# Review of minibinder substitutions against an HxlR family regulator

The target was an HxlR family transcriptional regulator from Bacteroidota, or possibly one domain of it: MQVVEIIMKEIKKRSGCPVSSSLDLFGDKWSLLIVRDLMYYKKCTYGDFLKSDEKIATNILAARLSTLEDAGIIVKLDHPESKVKFLYQLSEKGINLLPVLIEMYIWGEKYFMLSEHHIEFLKEIKKDKQAFIDKLTGKMKKAIVSK

The starting design was a 94-residue minibinder: GLEALMALSDEQLASYLEEGKELASEVPASASFEEKHDYVVEKSNFPSLEELEEIDKEIEELPEGEKDSEETDVILGLIGQVHAGAVPVDPVKQ

A model of the two together, with the target as the first chain:
Amino acid sequence: MQVVEIIMKEIKKRSGCPVSSSLDLFGDKWSLLIVRDLMYYKKCTYGDFLKSDEKIATNILAARLSTLEDAGIIVKLDHPESKVKFLYQLSEKGINLLPVLIEMYIWGEKYFMLSEHHIEFLKEIKKDKQAFIDKLTGKMKKAIVSK
Amino acid sequence: GLEALMALSDEQLASYLEEGKELASEVPASASFEEKHDYVVEKSNFPSLEELEEIDKEIEELPEGEKDSEETDVILGLIGQVHAGAVPVDPVKQ
Repeated sequence: MQVVEIIMKEIKKRSGCPVSSSLDLFGDKWSLLIVRDLMYYKKCTYGDFLKSDEKIATNILAARLSTLEDAGIIVKLDHPESKVKFLYQLSEKGINLLPVLIEMYIWGEKYFMLSEHHIEFLKEIKKDKQAFIDKLTGKMKKAIVSK
Repeated sequence: GLEALMALSDEQLASYLEEGKELASEVPASASFEEKHDYVVEKSNFPSLEELEEIDKEIEELPEGEKDSEETDVILGLIGQVHAGAVPVDPVKQ
């Protein structure tokens, strides 16, 4: 490893804390909801994300999608049926956010009122959290692997 | 408005978007966003950002089956490209 590479690597860090670096990417109100929608709701176009219950504004959504793409969390692809819209997919890096979302969900269950649908969903997670994560992660990663 | 855009094919909407991009490219790369915007608006019938935001609201008001159509999704994709900077149509107003 060259001394120059070591020096340049250390200069670029704000704090060296990975929590801080993670917040630079998805510490806003919207980025992790876009990831959620890609994981759970069969949403894959700008129009799909715009229709989420949280009602993200058009300009904010465009900025968040750009940031997530630049960070390698999502991939923007040409849409097979339109020259005007794009198809968005999670990268492997993005799929590896599933455990983070699951822990947020579990934490939120302790402090917030959940609908019946979310209570039933959480019951499945609590049965065996690691098995749930492994199954869904594996399913999503197979969907992006070309054979 | 919305009715006019919904009458266009995907190819026609793509050509519309391409026209806006080509007009923006006729202005020097060093030009400000405002200069590129003014040129595009003066030289075309490309919708302003205000008009596109009104169209988004019109789509939101459509019946559930209609607002999830392929046609509306394409129009929303156009709006997304404009916000991403593909065409500089964002009016600067105070």

The site combined two helical patches on the target, around Gly47 and Thr58, with a loop running from Glu81 to Lys85 and the strand residue Phe86. The binder met it mainly through helix 5, with further contacts from helices 2 and 4 and a loop.

All structures and substitution effects were computed by modelling, not measured. Each candidate was compared with the reference, meaning the best design so far, which stayed the same unless a replacement is noted.

## 1. Position 78

The first candidate carried histidine in place of Leu78, a helix 5 residue that rested against the target's Val84. This was predicted to be severely damaging, and no reliable bound arrangement emerged. A polar ring probably suited the hydrophobic valine less well than leucine did.

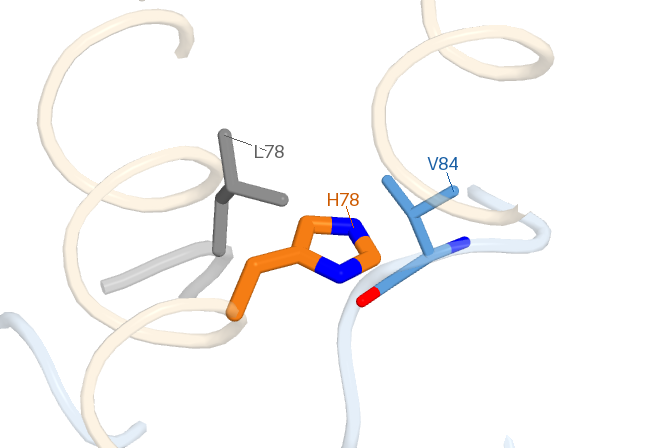
Histidine in place of Leu78 near target Val84, with the old side chain gray, the new one orange and target residues blue. Here and below, any dashes link polar atoms that lie close in one sampled model; a bond that most other predictions lack is treated as absent in the text.

## 2. Position 77

Tyrosine went in place of Gly77, which grazed the target's Tyr46, Val84 and Lys85 from helix 5. Predicted binding diminished sharply. The complex could not be modelled with confidence, perhaps because the helix lay too close to the target to admit a ring.

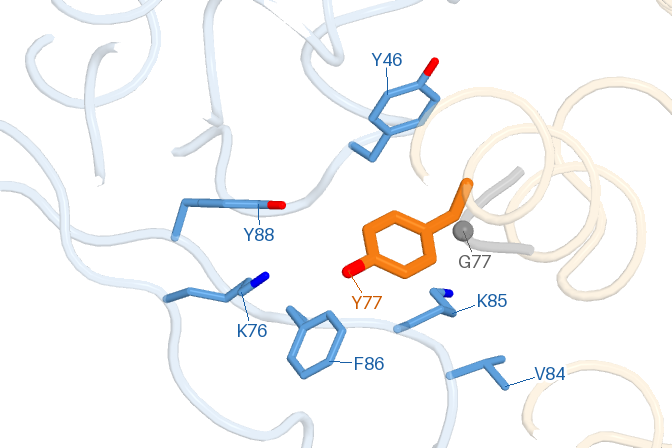
Tyrosine in place of Gly77, with target Tyr46, Val84, Lys85 and Phe86.

## 3. Position 73

This candidate had serine in place of Asp73. The helix 5 aspartate hydrogen-bonded to the target's Thr45 and formed a salt bridge with Lys85, but also sat near the like-charged Asp48. The substitution was predicted to be tolerated, with no clear gain, and was not kept.

Serine hydrogen-bonded to target Lys85, while binder Leu17 and Val87 reached target Val84 and Ser66, respectively. These contacts and relief from repulsion may have offset the lost interactions.

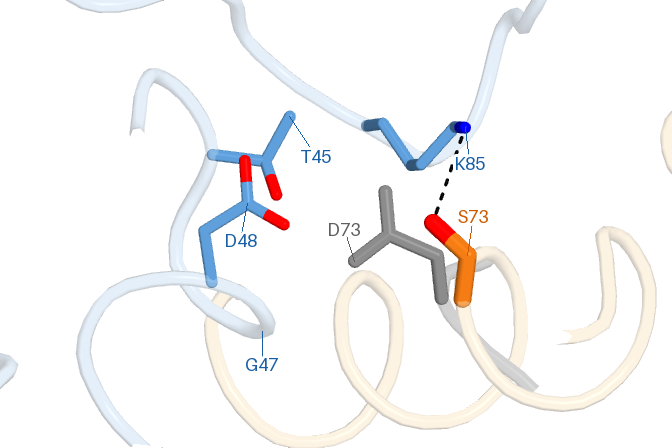
Serine in place of Asp73, with target Thr45, Asp48 and Lys85.

## 4. Positions 67 and 77

Glutamate in place of Lys67, a loop residue whose backbone hydrogen-bonded to the target's Lys51, accompanied aspartate in place of the closely fitted Gly77. The pair was predicted to diminish binding.

The backbone bond survived, and Asp77 touched target Lys85 and hydrogen-bonded to the backbone of target Gly47. Binder Asp73, however, traded target Thr45 for a salt bridge with Lys51. Crowding at position 77 may have disturbed the fit, although neither substitution was tested alone.

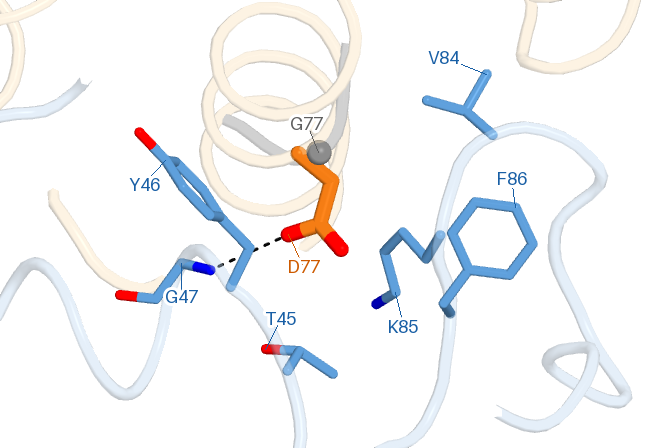
Aspartate in place of Gly77, with target Thr45, Gly47 and Lys85.

## 5. Positions 76 and 80

Helix 5 received glutamate in place of Leu76, which lay against the target's Gly47 and Leu50, and alanine in place of Gly80, which brushed target Tyr46 and Ala62. Together they were predicted to be damaging.

Glu76 kept leucine's contacts and paired with target Lys51, while Ala80 met target Tyr46 and Phe86. Binder Lys67 and Asp68 lost their bonds to that lysine, so the new salt bridge may merely have displaced existing interactions.

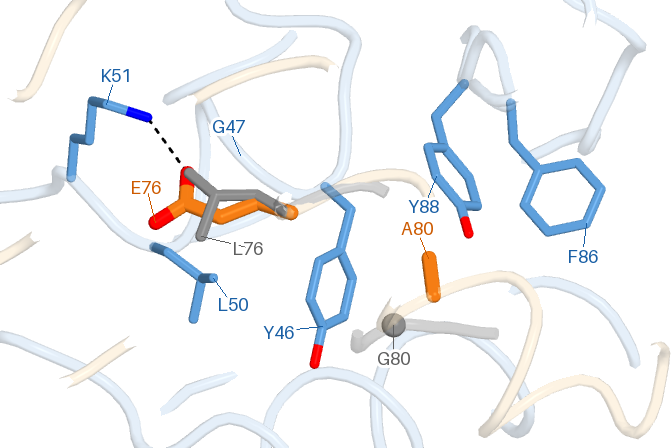
Glutamate in place of Leu76 and alanine in place of Gly80, with target Tyr46, Leu50, Lys51 and Phe86.

## 6. Positions 60 and 83

Arginine was put in place of Glu60, which skimmed the target's Lys55 from helix 4, and aspartate in place of His83. That helix 5 histidine lay against target Thr58 and Asn59, hydrogen-bonding to the threonine. The model predicted a large drop in binding.

Arg60 hydrogen-bonded to the backbone of target Ile56. Asp83 kept both interactions with Thr58 but no longer reached Asn59. Losing the ring's coverage was a plausible cause, though the arginine could also have contributed.

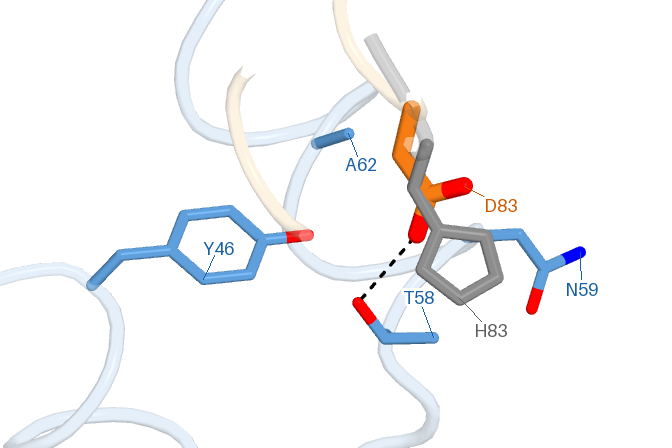
Aspartate in place of His83, with target Thr58 and Asn59.

## 7. Positions 11 and 53

This candidate combined aspartate in place of Glu11, in helix 2, with proline in place of Glu53, in helix 4. The glutamates made only glancing contact with the target's Lys83 and Thr58, respectively. The combination was predicted to be highly damaging and left the binder's placement uncertain. Such faint contacts hardly explained this, but proline may have disrupted its helix.

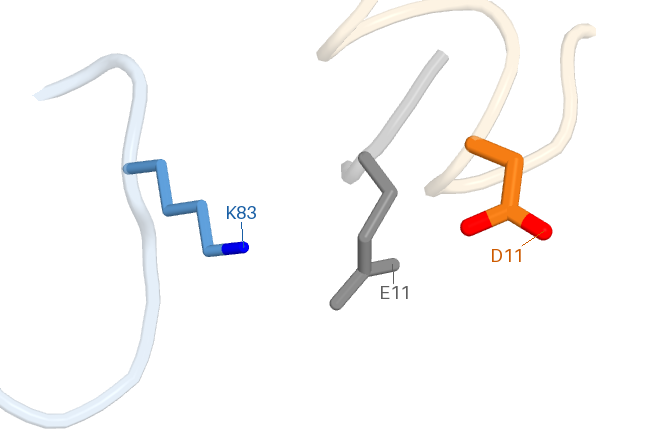
Aspartate in place of Glu11 near target Lys83, overlaid on the reference's pose.

## 8. Positions 68 and 73

Alanine in place of Asp68 came with glutamate in place of Asp73. The original aspartates formed salt bridges with the target's Lys51 and Lys85, respectively. Binding was predicted to diminish greatly, and no dependable complex was obtained. Alanine removed one charge pair, and the longer glutamate may have fitted poorly near target Asp48, but their effects could not be separated.

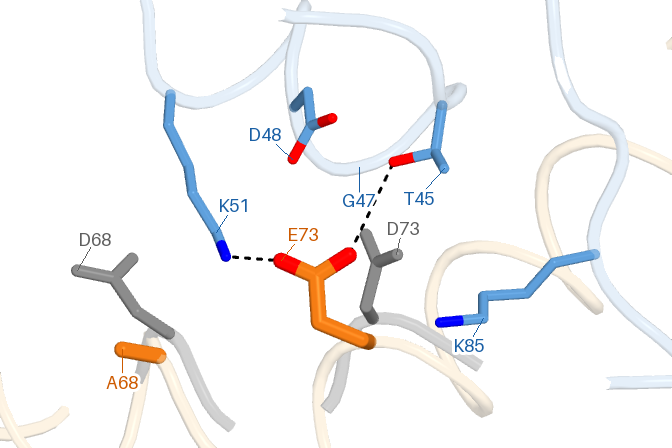
Alanine in place of Asp68 and glutamate in place of Asp73, with target Asp48, Lys51 and Lys85.

## 9. Position 83

Valine in place of His83 altered the residue covering the target's Thr58 and Asn59. On its own, it was predicted to be very damaging, with no convincing binding mode. Short, branched valine probably could not span both residues, and it is also a modest helix former.

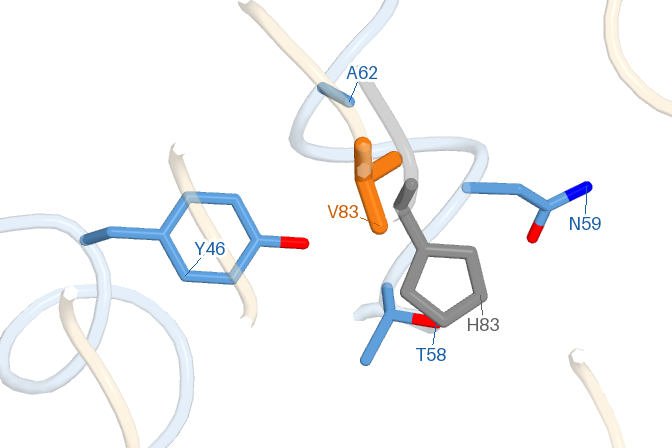
Valine in place of His83, with target Thr58 and Asn59.

## 10. Position 56

The next candidate had asparagine in place of Asp56, a helix 4 residue set against the target's Thr58. This was predicted to be advantageous, and it became the reference.

Asn56 only brushed target Leu50 and Thr58, while binder Glu53 settled against the threonine. Removing a charge beside these uncharged residues may have let the helix sit more comfortably.

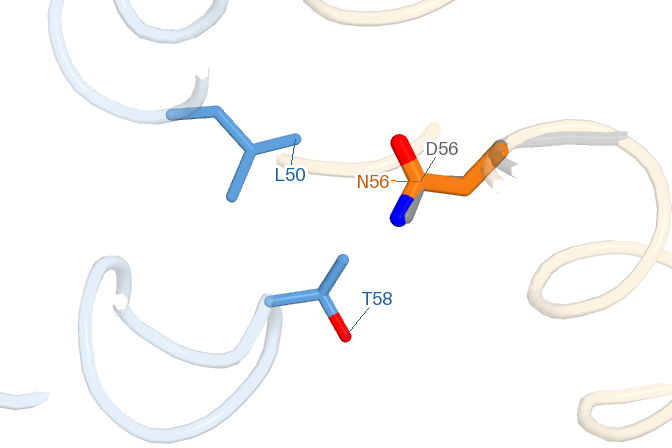
Asparagine in place of Asp56, with target Leu50 and Thr58.

## 11. Positions 10 and 13

Helix 2 took glutamate in place of Asp10 and isoleucine in place of Leu13. The aspartate hydrogen-bonded to the target's Ser82 and the backbone of Lys83, while the leucine grazed target Val84. These substitutions were predicted to diminish binding.

Ile13 met Val84 more fully, and Glu10 held Ser82 but lost the bond to the target backbone. That loss, or isoleucine's branching close to the helix backbone, may have been responsible.

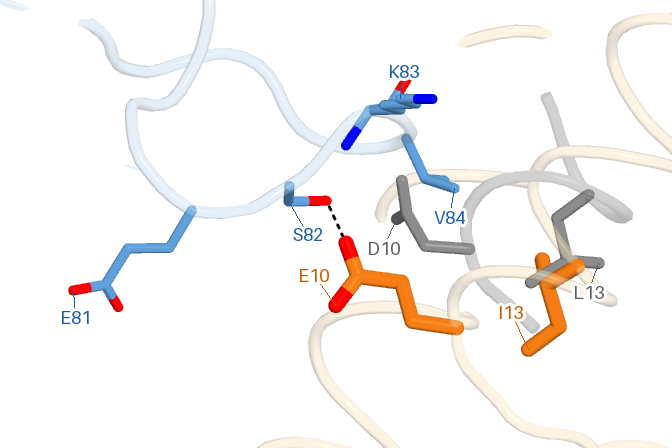
Glutamate in place of Asp10 and isoleucine in place of Leu13, with target Ser82, Lys83 and Val84.

## 12. Position 13

Valine in place of Leu13 changed only the residue that lightly touched the target's Val84. The prediction was that it would be damaging. Like isoleucine, valine made closer contact with Val84, so contacts did not explain the result. Both branch at the beta carbon and may have supported helix 2 less well than leucine.

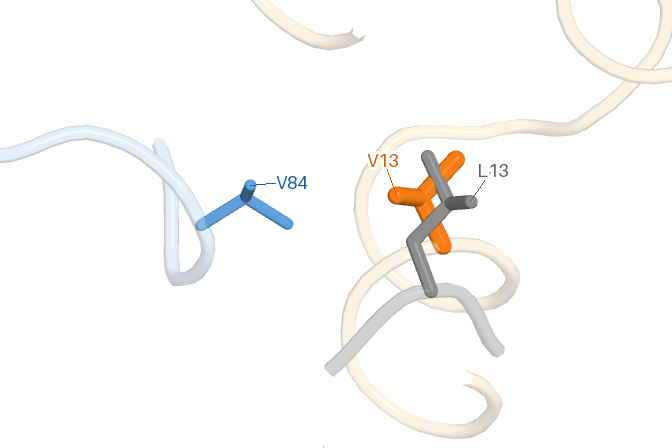
Valine in place of Leu13, with target Val84.

## 13. Positions 67 and 94

Tyrosine in place of Lys67, whose backbone bonded to the target's Lys51, was paired with asparagine in place of Gln94, a terminal residue without lasting target contact. Modelled binding diminished. Neither new residue engaged the target consistently, suggesting that the lost backbone bond mattered, though the pairing left this uncertain.

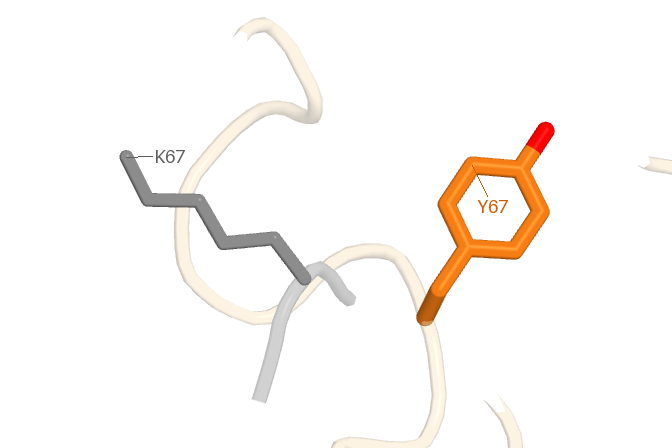
Tyrosine in place of Lys67, with the old binder overlaid on the new pose and no target residue close enough to draw.

## 14. Positions 76 and 77

The candidate carried serine in place of Leu76, which rested on the target's Gly47, and threonine in place of Gly77, which skimmed target Val84 and Lys85. This was predicted to be strongly damaging, and the binder found no trustworthy position. Serine offered less hydrophobic surface, while threonine probably crowded the space left by glycine; either could have been at fault.

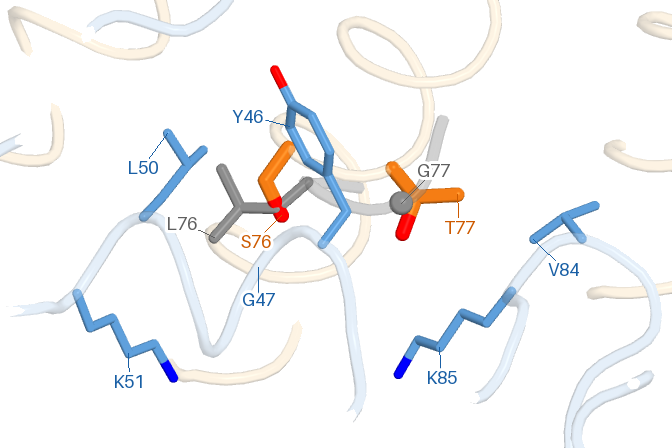
Serine in place of Leu76 and threonine in place of Gly77, with target Gly47, Val84 and Lys85.

## 15. Positions 83 and 89

Tyrosine in place of His83, the partner of the target's Thr58 and Asn59, came with leucine in place of Val89, a loop residue lacking stable target contact. The pair was predicted to boost binding and became the reference.

Tyr83 covered both target residues without histidine's hydrogen bond, and binder Val87 gained contact with target Ser66. Leu89 remained unengaged. Given the aspartate and valine results, a broad ring seemed more useful here than the hydrogen bond, although tyrosine's contribution was not isolated.

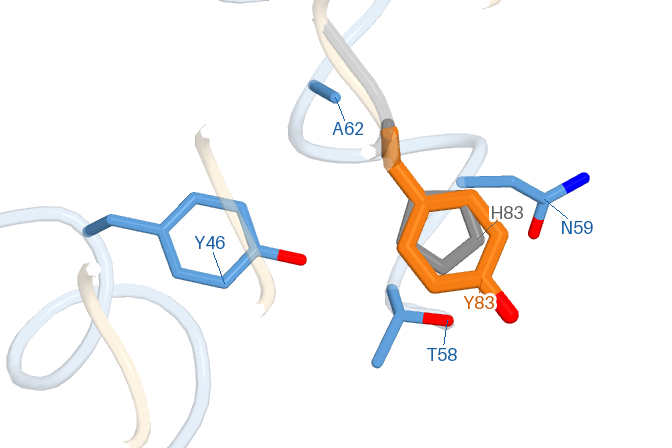
Tyrosine in place of His83, with target Thr58 and Asn59.

## The resulting design

The best design carried Asn56, Tyr83 and Leu89. Its interface was modelled confidently, and it was predicted to bind better than the starting design.

Final sequence: GLEALMALSDEQLASYLEEGKELASEVPASASFEEKHDYVVEKSNFPSLEELEEINKEIEELPEGEKDSEETDVILGLIGQVYAGAVPLDPVKQ

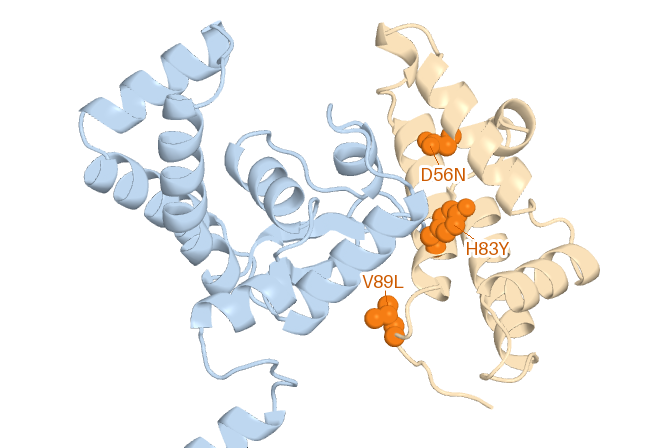
The final complex, with the target pale blue, the binder pale orange and side chains differing from the start as orange spheres.

## What the target favored

The predictions favored a close-fitting helix 5, with glycine at binder position 77, leucine at 76 and 78, and an aromatic ring at 83 across target Thr58 and Asn59. Nearby, neutral asparagine was preferred to aspartate at binder position 56.

Polar contacts surrounded this core. Binder Asp10 held the target's Ser82 and Lys83, binder Asp68 and the Lys67 backbone engaged target Lys51, and binder Glu70 and Asp73 paired with target Lys85. Of these, position 73 also accepted serine.

The predictions argued against a side chain at binder position 77, histidine at 78, short side chains at 83, beta branching at 13 and proline in helix 4, although several of these lessons rested on paired substitutions. New contacts alone were a poor guide, since several candidates gained them and still lost predicted binding.